# Fitting a minibinder to a strand edge of Hfq

How does a protein grip a surface that mixes exposed backbone, greasy side chains and negative charges? Polar groups need partners to replace the water they lose, while nonpolar groups need a close fit. This is the problem posed by a site on the RNA chaperone Hfq from an Armatimonadota bacterium.

Target sequence: MSFGTSGGNERPAPVKRSDSEMIRARDERRSMAFTLMNGTVLEGIVRWFDEEAVCIGDENRDEITVFKHAIQSFQAKG

Starting minibinder, 86 residues: GRMVFAVRLEIPASERRAMRIMRKHLNRLIRIGAVKRYRIYPIKDKRGRVKGAVFVLVVRPENYSLRELMRMVRETRRRILAELAQ

Backbone model:
Amino acid sequence: MSFGTSGGNERPAPVKRSDSEMIRARDERRSMAFTLMNGTVLEGIVRWFDEEAVCIGDENRDEITVFKHAIQSFQAKG
Amino acid sequence: GRMVFAVRLEIPASERRAMRIMRKHLNRLIRIGAVKRYRIYPIKDKRGRVKGAVFVLVVRPENYSLRELMRMVRETRRRILAELAQ
Repeated sequence: MSFGTSGGNERPAPVKRSDSEMIRARDERRSMAFTLMNGTVLEGIVRWFDEEAVCIGDENRDEITVFKHAIQSFQAKG
Repeated sequence: GRMVFAVRLEIPASERRAMRIMRKHLNRLIRIGAVKRYRIYPIKDKRGRVKGAVFVLVVRPENYSLRELMRMVRETRRRILAELAQ
């Protein structure tokens, strides 16, 4: 079953409501852009996530653990 | 690569008091070896008033497990919010 639809990023997905888009992003290794509540944009691939946080790996091999309350929105990049 | 945490809180207090309290608690994380360095990014409303902040923390996975670091950051956020509510 697909989590998240093609429209998930076009309509602000609630970070806490559905895991489907996040599961798909992780499993398909989709390059994602996460916009934080301060306007910062983090780009990378979802490594893992749980109820509280999303871990994003970027091209510098940084592991960025973002608590979900810090996420404004996210979308597939390119 | 670095291990970095991003965490948010809402700020109901004046910016000056809020920054002092946030720095106090985040500096403790540096002293106990959980955090190497941090940066605080204000969140502003349409009038330019600070209503919250995002913390970006470079954590030290050599000193603590991921689970321990997440717990410490969660507790630190809680303590900051509790003091701001005083």

All structures and binding effects described here are computed, and none is measured. The binder's first strand pairs with a target strand, while its second and third strands and second helix also meet the site. Each round makes one swap in the current lead, the best design so far.

## Glutamate in place of Arg2

What does reversing a charge on the first strand do? Predicted binding is weaker. Arg2 forms a salt bridge with target Asp62 and a backbone hydrogen bond with target Glu63. Glutamate hardly meets either, plausibly because like charges repel.

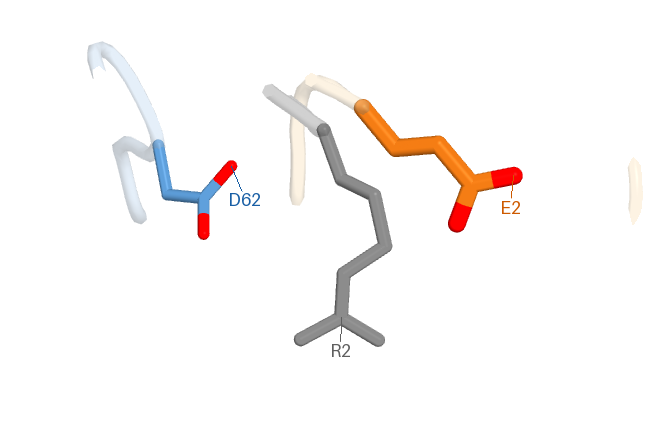
Glutamate (orange) in place of Arg2 (gray), with target Asp62 (blue). The close-ups each come from a single predicted structure, whose polar contacts are dashed; a bond that most other predictions lack is treated as absent in the text.

## Valine in place of Arg77

How does a short, nonpolar side chain fare here on the second helix? Predicted binding is essentially unchanged, so arginine stays. Contact with target His69 disappears and the binder shifts. Its Arg2 trades target Asp62 for Ile64 and Thr65, and its Val4 reaches target Val66, perhaps offsetting the losses.

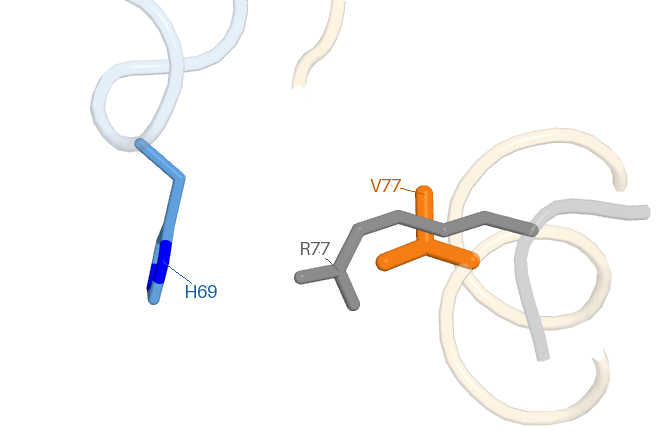
Valine in place of Arg77, with target His69.

## Asparagine in place of Val54

What if the third strand carries a small amide? Predicted binding is much weaker. Valine rests against target Asn38, whereas the variant cannot be placed reliably on the target, leaving no new contacts to interpret.

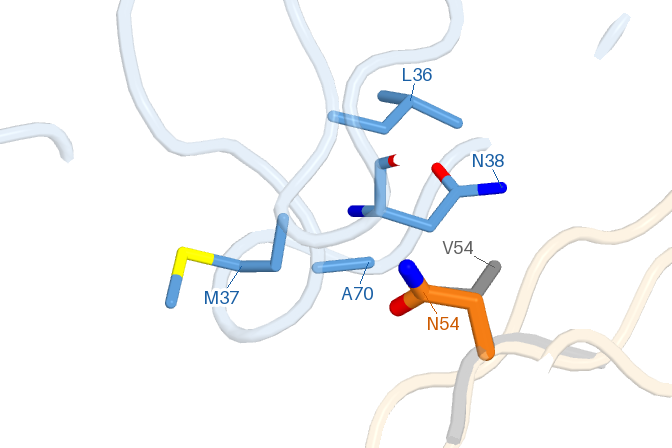
Asparagine in place of Val54, overlaid on the earlier pose, with target Leu36, Met37, Asn38 and Ala70.

## Threonine in place of Val54

And if the replacement keeps valine's branched shape? This swap is predicted to be strongly deleterious, and no dependable pose emerges. Threonine exchanges just a methyl for a hydroxyl, which suggests that nonpolar character matters beside target Asn38.

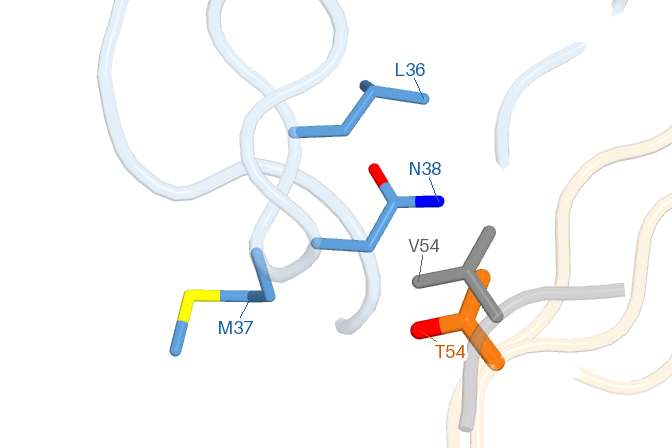
Threonine in place of Val54, with target Leu36, Met37 and Asn38.

## Phenylalanine in place of Arg74

What comes of trading a helix charge for an aromatic ring? Predicted binding is greatly reduced. The ring still touches target Glu52 and adds target Phe67, but arginine's salt bridge to Glu52 is gone. The extra packing apparently cannot repay that loss.

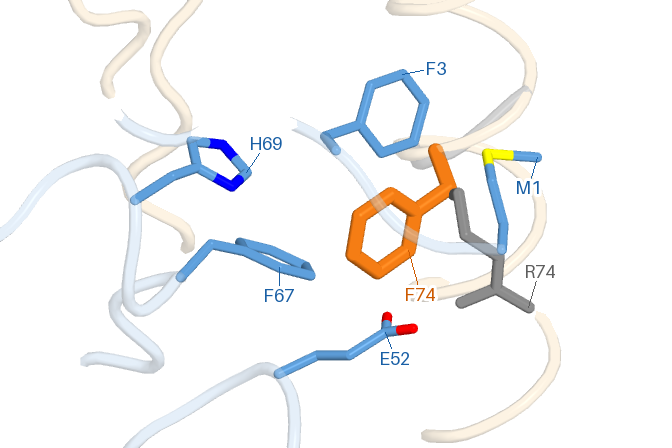
Phenylalanine in place of Arg74, the old binder overlaid on the new pose, with target Met1, Phe3, Glu52, Phe67 and His69.

## Alanine in place of Tyr41

How does the second strand respond to a smaller side chain? The variant is expected to be a weaker binder. Alanine touches target Asn38 as tyrosine does, though presumably with less surface, and binder Arg2 no longer lies against target Asp62.

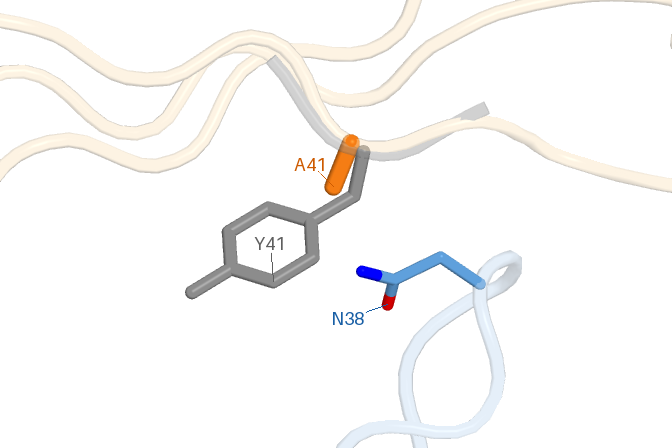
Alanine in place of Tyr41, with target Asn38.

## Glutamine in place of Val54

Where does a longer amide leave the design? Predicted binding is reduced. Glutamine keeps contact with target Asn38, hydrogen bonds to it and reaches target Leu36. However, binder Tyr41 loses its packing against target Asn38, as does binder Arg2 against target Asp62. A new hydrogen bond need not be a net gain.

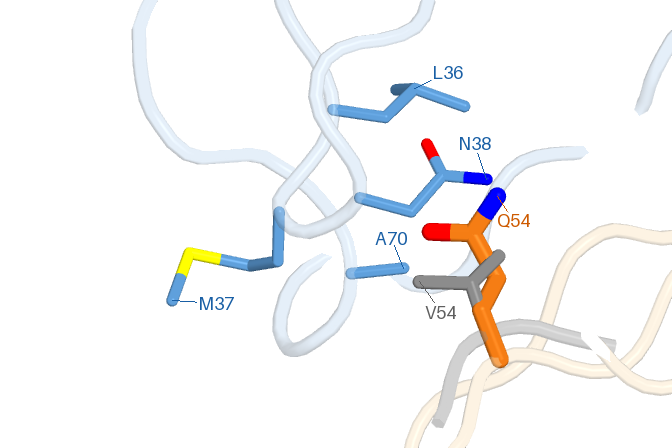
Glutamine in place of Val54, with target Leu36, Met37, Asn38 and Ala70.

## Valine in place of Met70

What happens when one nonpolar helix residue replaces another? Predicted binding is far weaker. Methionine lies against target Trp48 and Phe67, while the variant finds no convincing placement. Valine may be too short to reach these rings, and it generally suits helices less well.

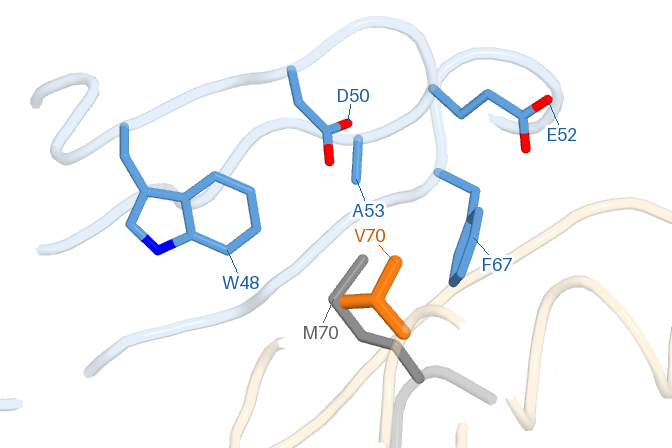
Valine in place of Met70, with target Trp48, Asp50, Glu52, Ala53 and Phe67.

## Proline in place of Ile43

What is the effect of proline in the second strand? Predicted binding is sharply reduced. Isoleucine's contacts with target Met37 and Asn38 vanish, binder Tyr41 also leaves Asn38, and binder Arg8 loses a hydrogen bond to target His69. Proline, lacking a backbone NH, probably distorts the sheet.

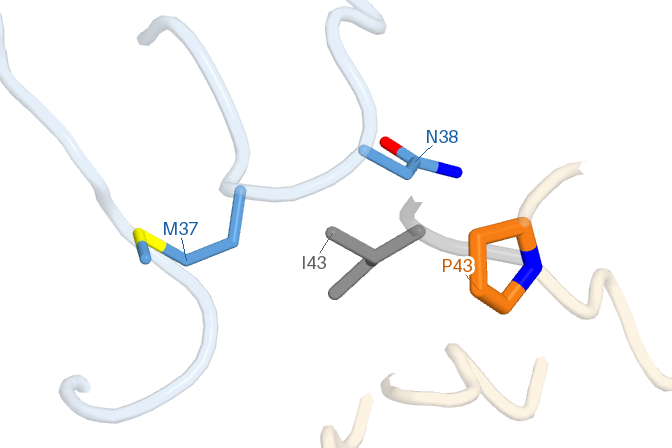
Proline in place of Ile43, with target Met37 and Asn38.

## Lysine in place of Val54

Does a long, positive side chain suit the third strand? The variant is expected to be a much weaker binder. Its pose is uncertain, but a charge where valine meets target Asn38 may be costly to remove from water.

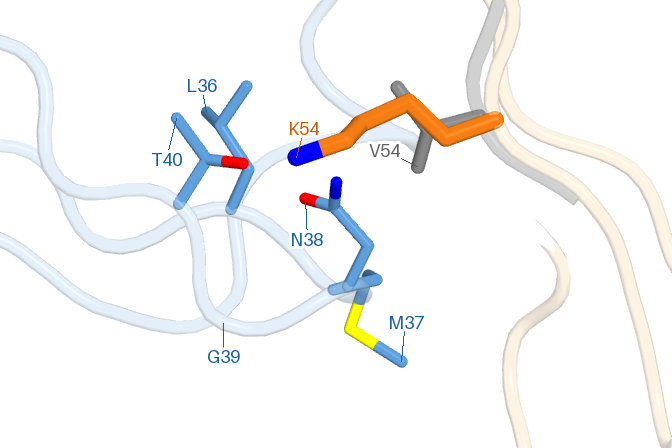
Lysine in place of Val54, overlaid on the earlier pose, with target Leu36 through Thr40.

## Serine in place of Tyr41

What if this position offers a hydroxyl without the ring? Predicted binding is weaker. A hydrogen bond replaces the packing against target Asn38, and binder Arg2 and Arg74 lose packing against target Asp62 and Glu52, respectively. Together with alanine, this suggests that tyrosine's bulk helps in this pose.

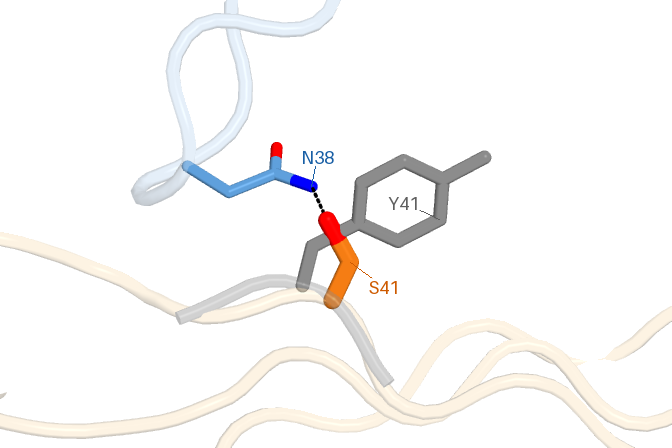
Serine in place of Tyr41, with target Asn38.

## Alanine in place of Leu66

What does trimming a leucine on the second helix do? Predicted binding is improved, and this variant becomes the current lead. The position loses contact with target Trp48 and the binder shifts. Its Arg2 leaves target Asp62 to lie against Ile64 and pair with the backbone of Thr65, while its Val4 meets target Val66. The smaller residue may let the strands settle together better, though a similar shift with valine at position 77 brings no predicted gain.

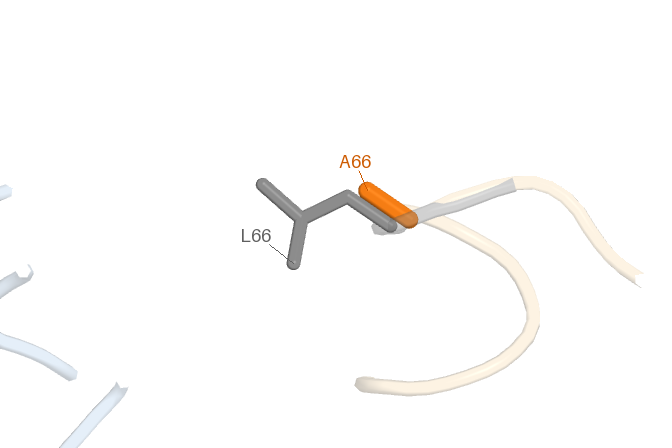
Alanine in place of Leu66, the old binder overlaid on the new pose, with no target residue near enough to draw.

## Proline in place of Val73

With Ala66 carried forward, how does proline fare in the same helix? The swap is predicted to be highly deleterious. Valine sits against target Phe67, but the variant has no trustworthy pose. Proline probably disrupts the helix that presents this face.

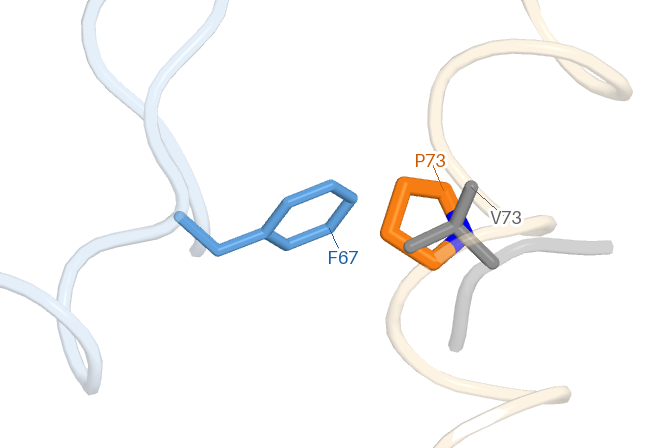
Proline in place of Val73, overlaid on the earlier pose, with target Phe67.

## Phenylalanine in place of Arg8

What does another ring on the first strand bring? Predicted binding is about unchanged, and the swap is not kept. Arginine only grazes target Met37, whereas phenylalanine lies against target Met37, His69 and Ala70 and hydrogen bonds to His69 through its backbone. Meanwhile binder Arg2 returns to target Asp62 and the recently gained strand contacts disappear, so the effects may cancel.

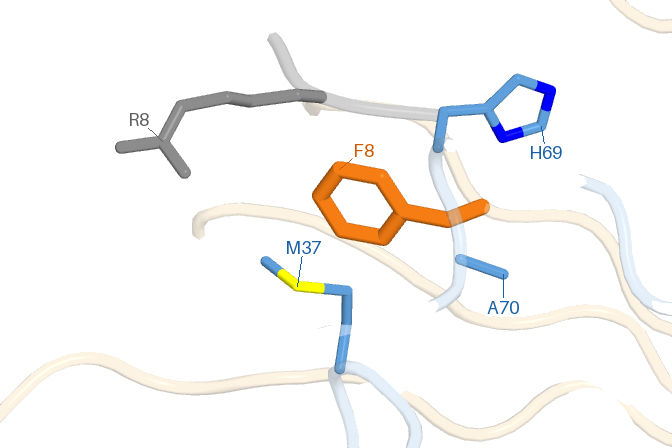
Phenylalanine in place of Arg8, the old binder overlaid on the new pose, with target Met37, His69 and Ala70.

## Leucine in place of Val54

What if this position grows but stays nonpolar? Predicted binding is reduced. In the current lead, valine touches target Met37 and Asn38. Leucine keeps only Asn38, and the binder shifts, giving up its newer strand contacts. Size and shape seem to matter alongside polarity.

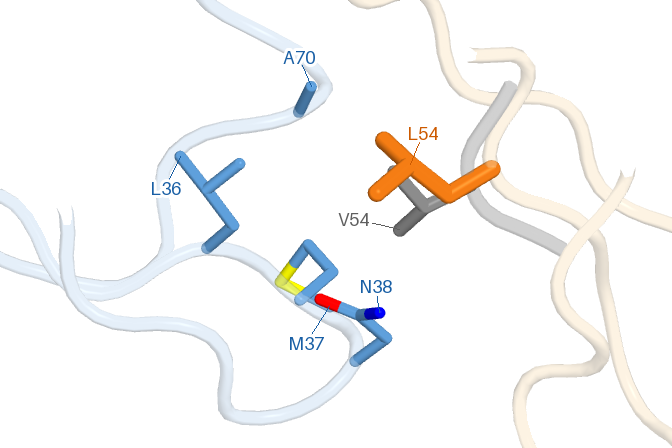
Leucine in place of Val54, with target Leu36, Met37, Asn38 and Ala70.

## Asparagine in place of Arg74

How does a neutral amide compare with arginine? It is expected to make a weaker binder. The salt bridge to target Glu52 becomes a hydrogen bond, asparagine touches target Phe67, and in the shifted pose binder Met70 leaves target Trp48. As with phenylalanine, the missing charge is a likely cause.

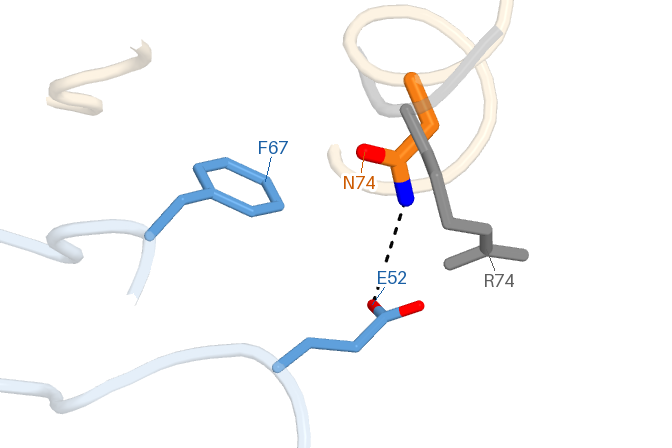
Asparagine in place of Arg74, with target Glu52 and Phe67.

## Methionine in place of Val4

What follows from a longer side chain on the pairing strand? The swap is predicted to be roughly neutral, so valine stays. The residue's backbone partners change from target Thr65 and Phe67 to Glu63 and Thr65, and its packing moves from target Val66 to Asp62 and Ile64. Binder Arg2 regains its salt bridge, which may balance the exchange.

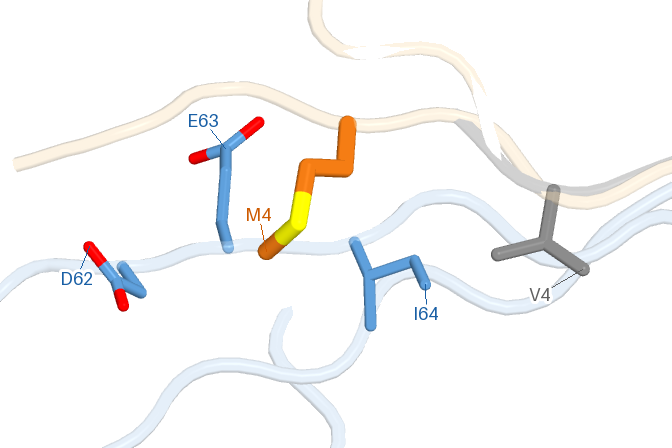
Methionine in place of Val4, the old binder overlaid on the new pose, with target Asp62, Glu63 and Ile64.

## Aspartate in place of Met3

And an acid one position earlier? Predicted binding is much weaker. Methionine only brushes target Thr65 and Phe67, and aspartate only brushes target Glu63, so direct contacts explain little. The pose moves and binder Val54 loses target Met37. Charge repulsion or aspartate's poor fit to strands could contribute.

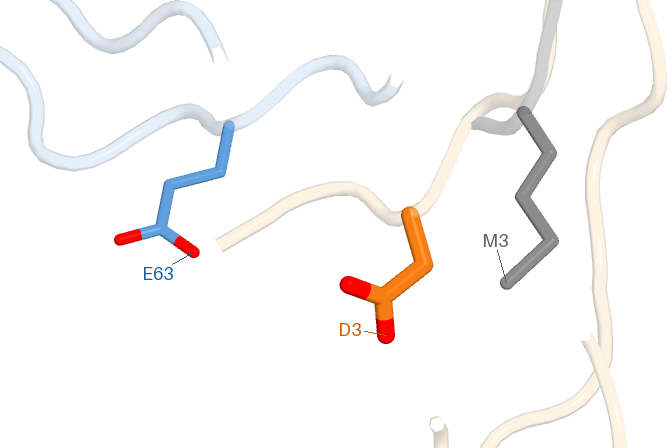
Aspartate in place of Met3, the old binder overlaid on the new pose, with target Glu63.

## Histidine in place of Arg77

How does a compact, polar ring fare on the second helix? Predicted binding is stronger, and the swap joins the current lead. Arginine both touches and hydrogen bonds to target His69. Histidine keeps only the packing, while binder Ala6 gains contact with target Met37. The ring may fit more neatly than arginine while offering reach that valine lacks.

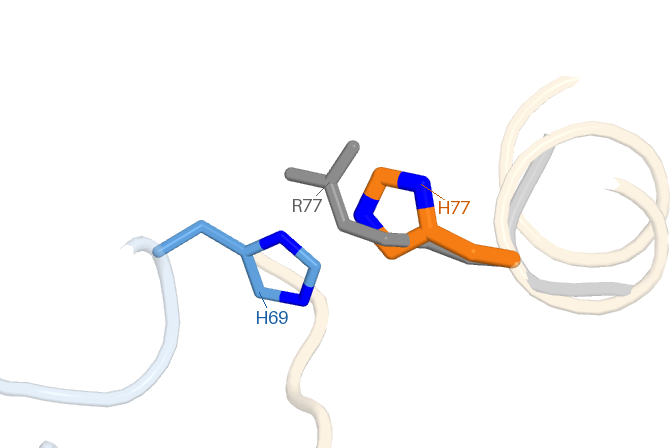
Histidine in place of Arg77, with target His69.

## The design with Ala66 and His77

The best design carries alanine in place of Leu66 and histidine in place of Arg77. Its predicted binding is far stronger than the starting design's, and its interface is modelled with confidence.

Final sequence: GRMVFAVRLEIPASERRAMRIMRKHLNRLIRIGAVKRYRIYPIKDKRGRVKGAVFVLVVRPENYSARELMRMVRETHRRILAELAQ

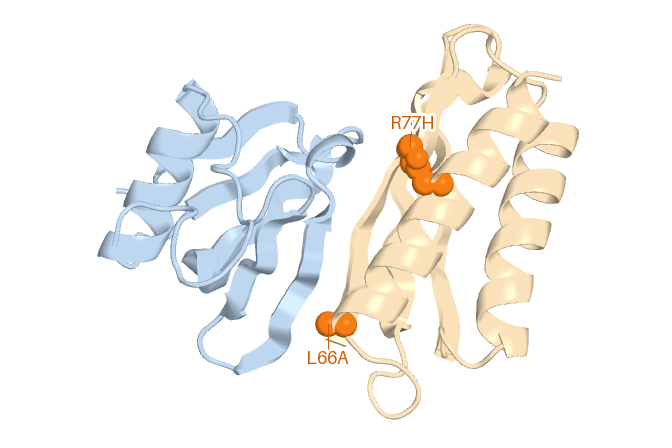
The final complex, with the target pale blue, the binder pale orange, and binder Ala66 and His77 as orange spheres.

What, then, does this target want? The predictions favor a first strand whose Arg2 and Val4 pair with the backbone of target Glu63, Thr65 and Phe67, with binder Phe5 and Ala6 packing alongside. At the target's Met37 and Asn38 loop, they favor branched, nonpolar side chains: binder Ile43 and the compact Val54, which outperforms every replacement tried.

On the binder's helix, they favor nonpolar Met70 and Val73 against target Phe67, positive Arg74 opposite target Glu52, the His77 ring against target His69, and a small alanine at position 66.

They disfavor acids at binder positions 2 and 3, proline at 43 or 73, polar or larger residues at 54, valine at 70 and loss of the charge at 74. Shrinking binder Tyr41 is also predicted to be deleterious in the starting design, although that residue is not among the final contacts.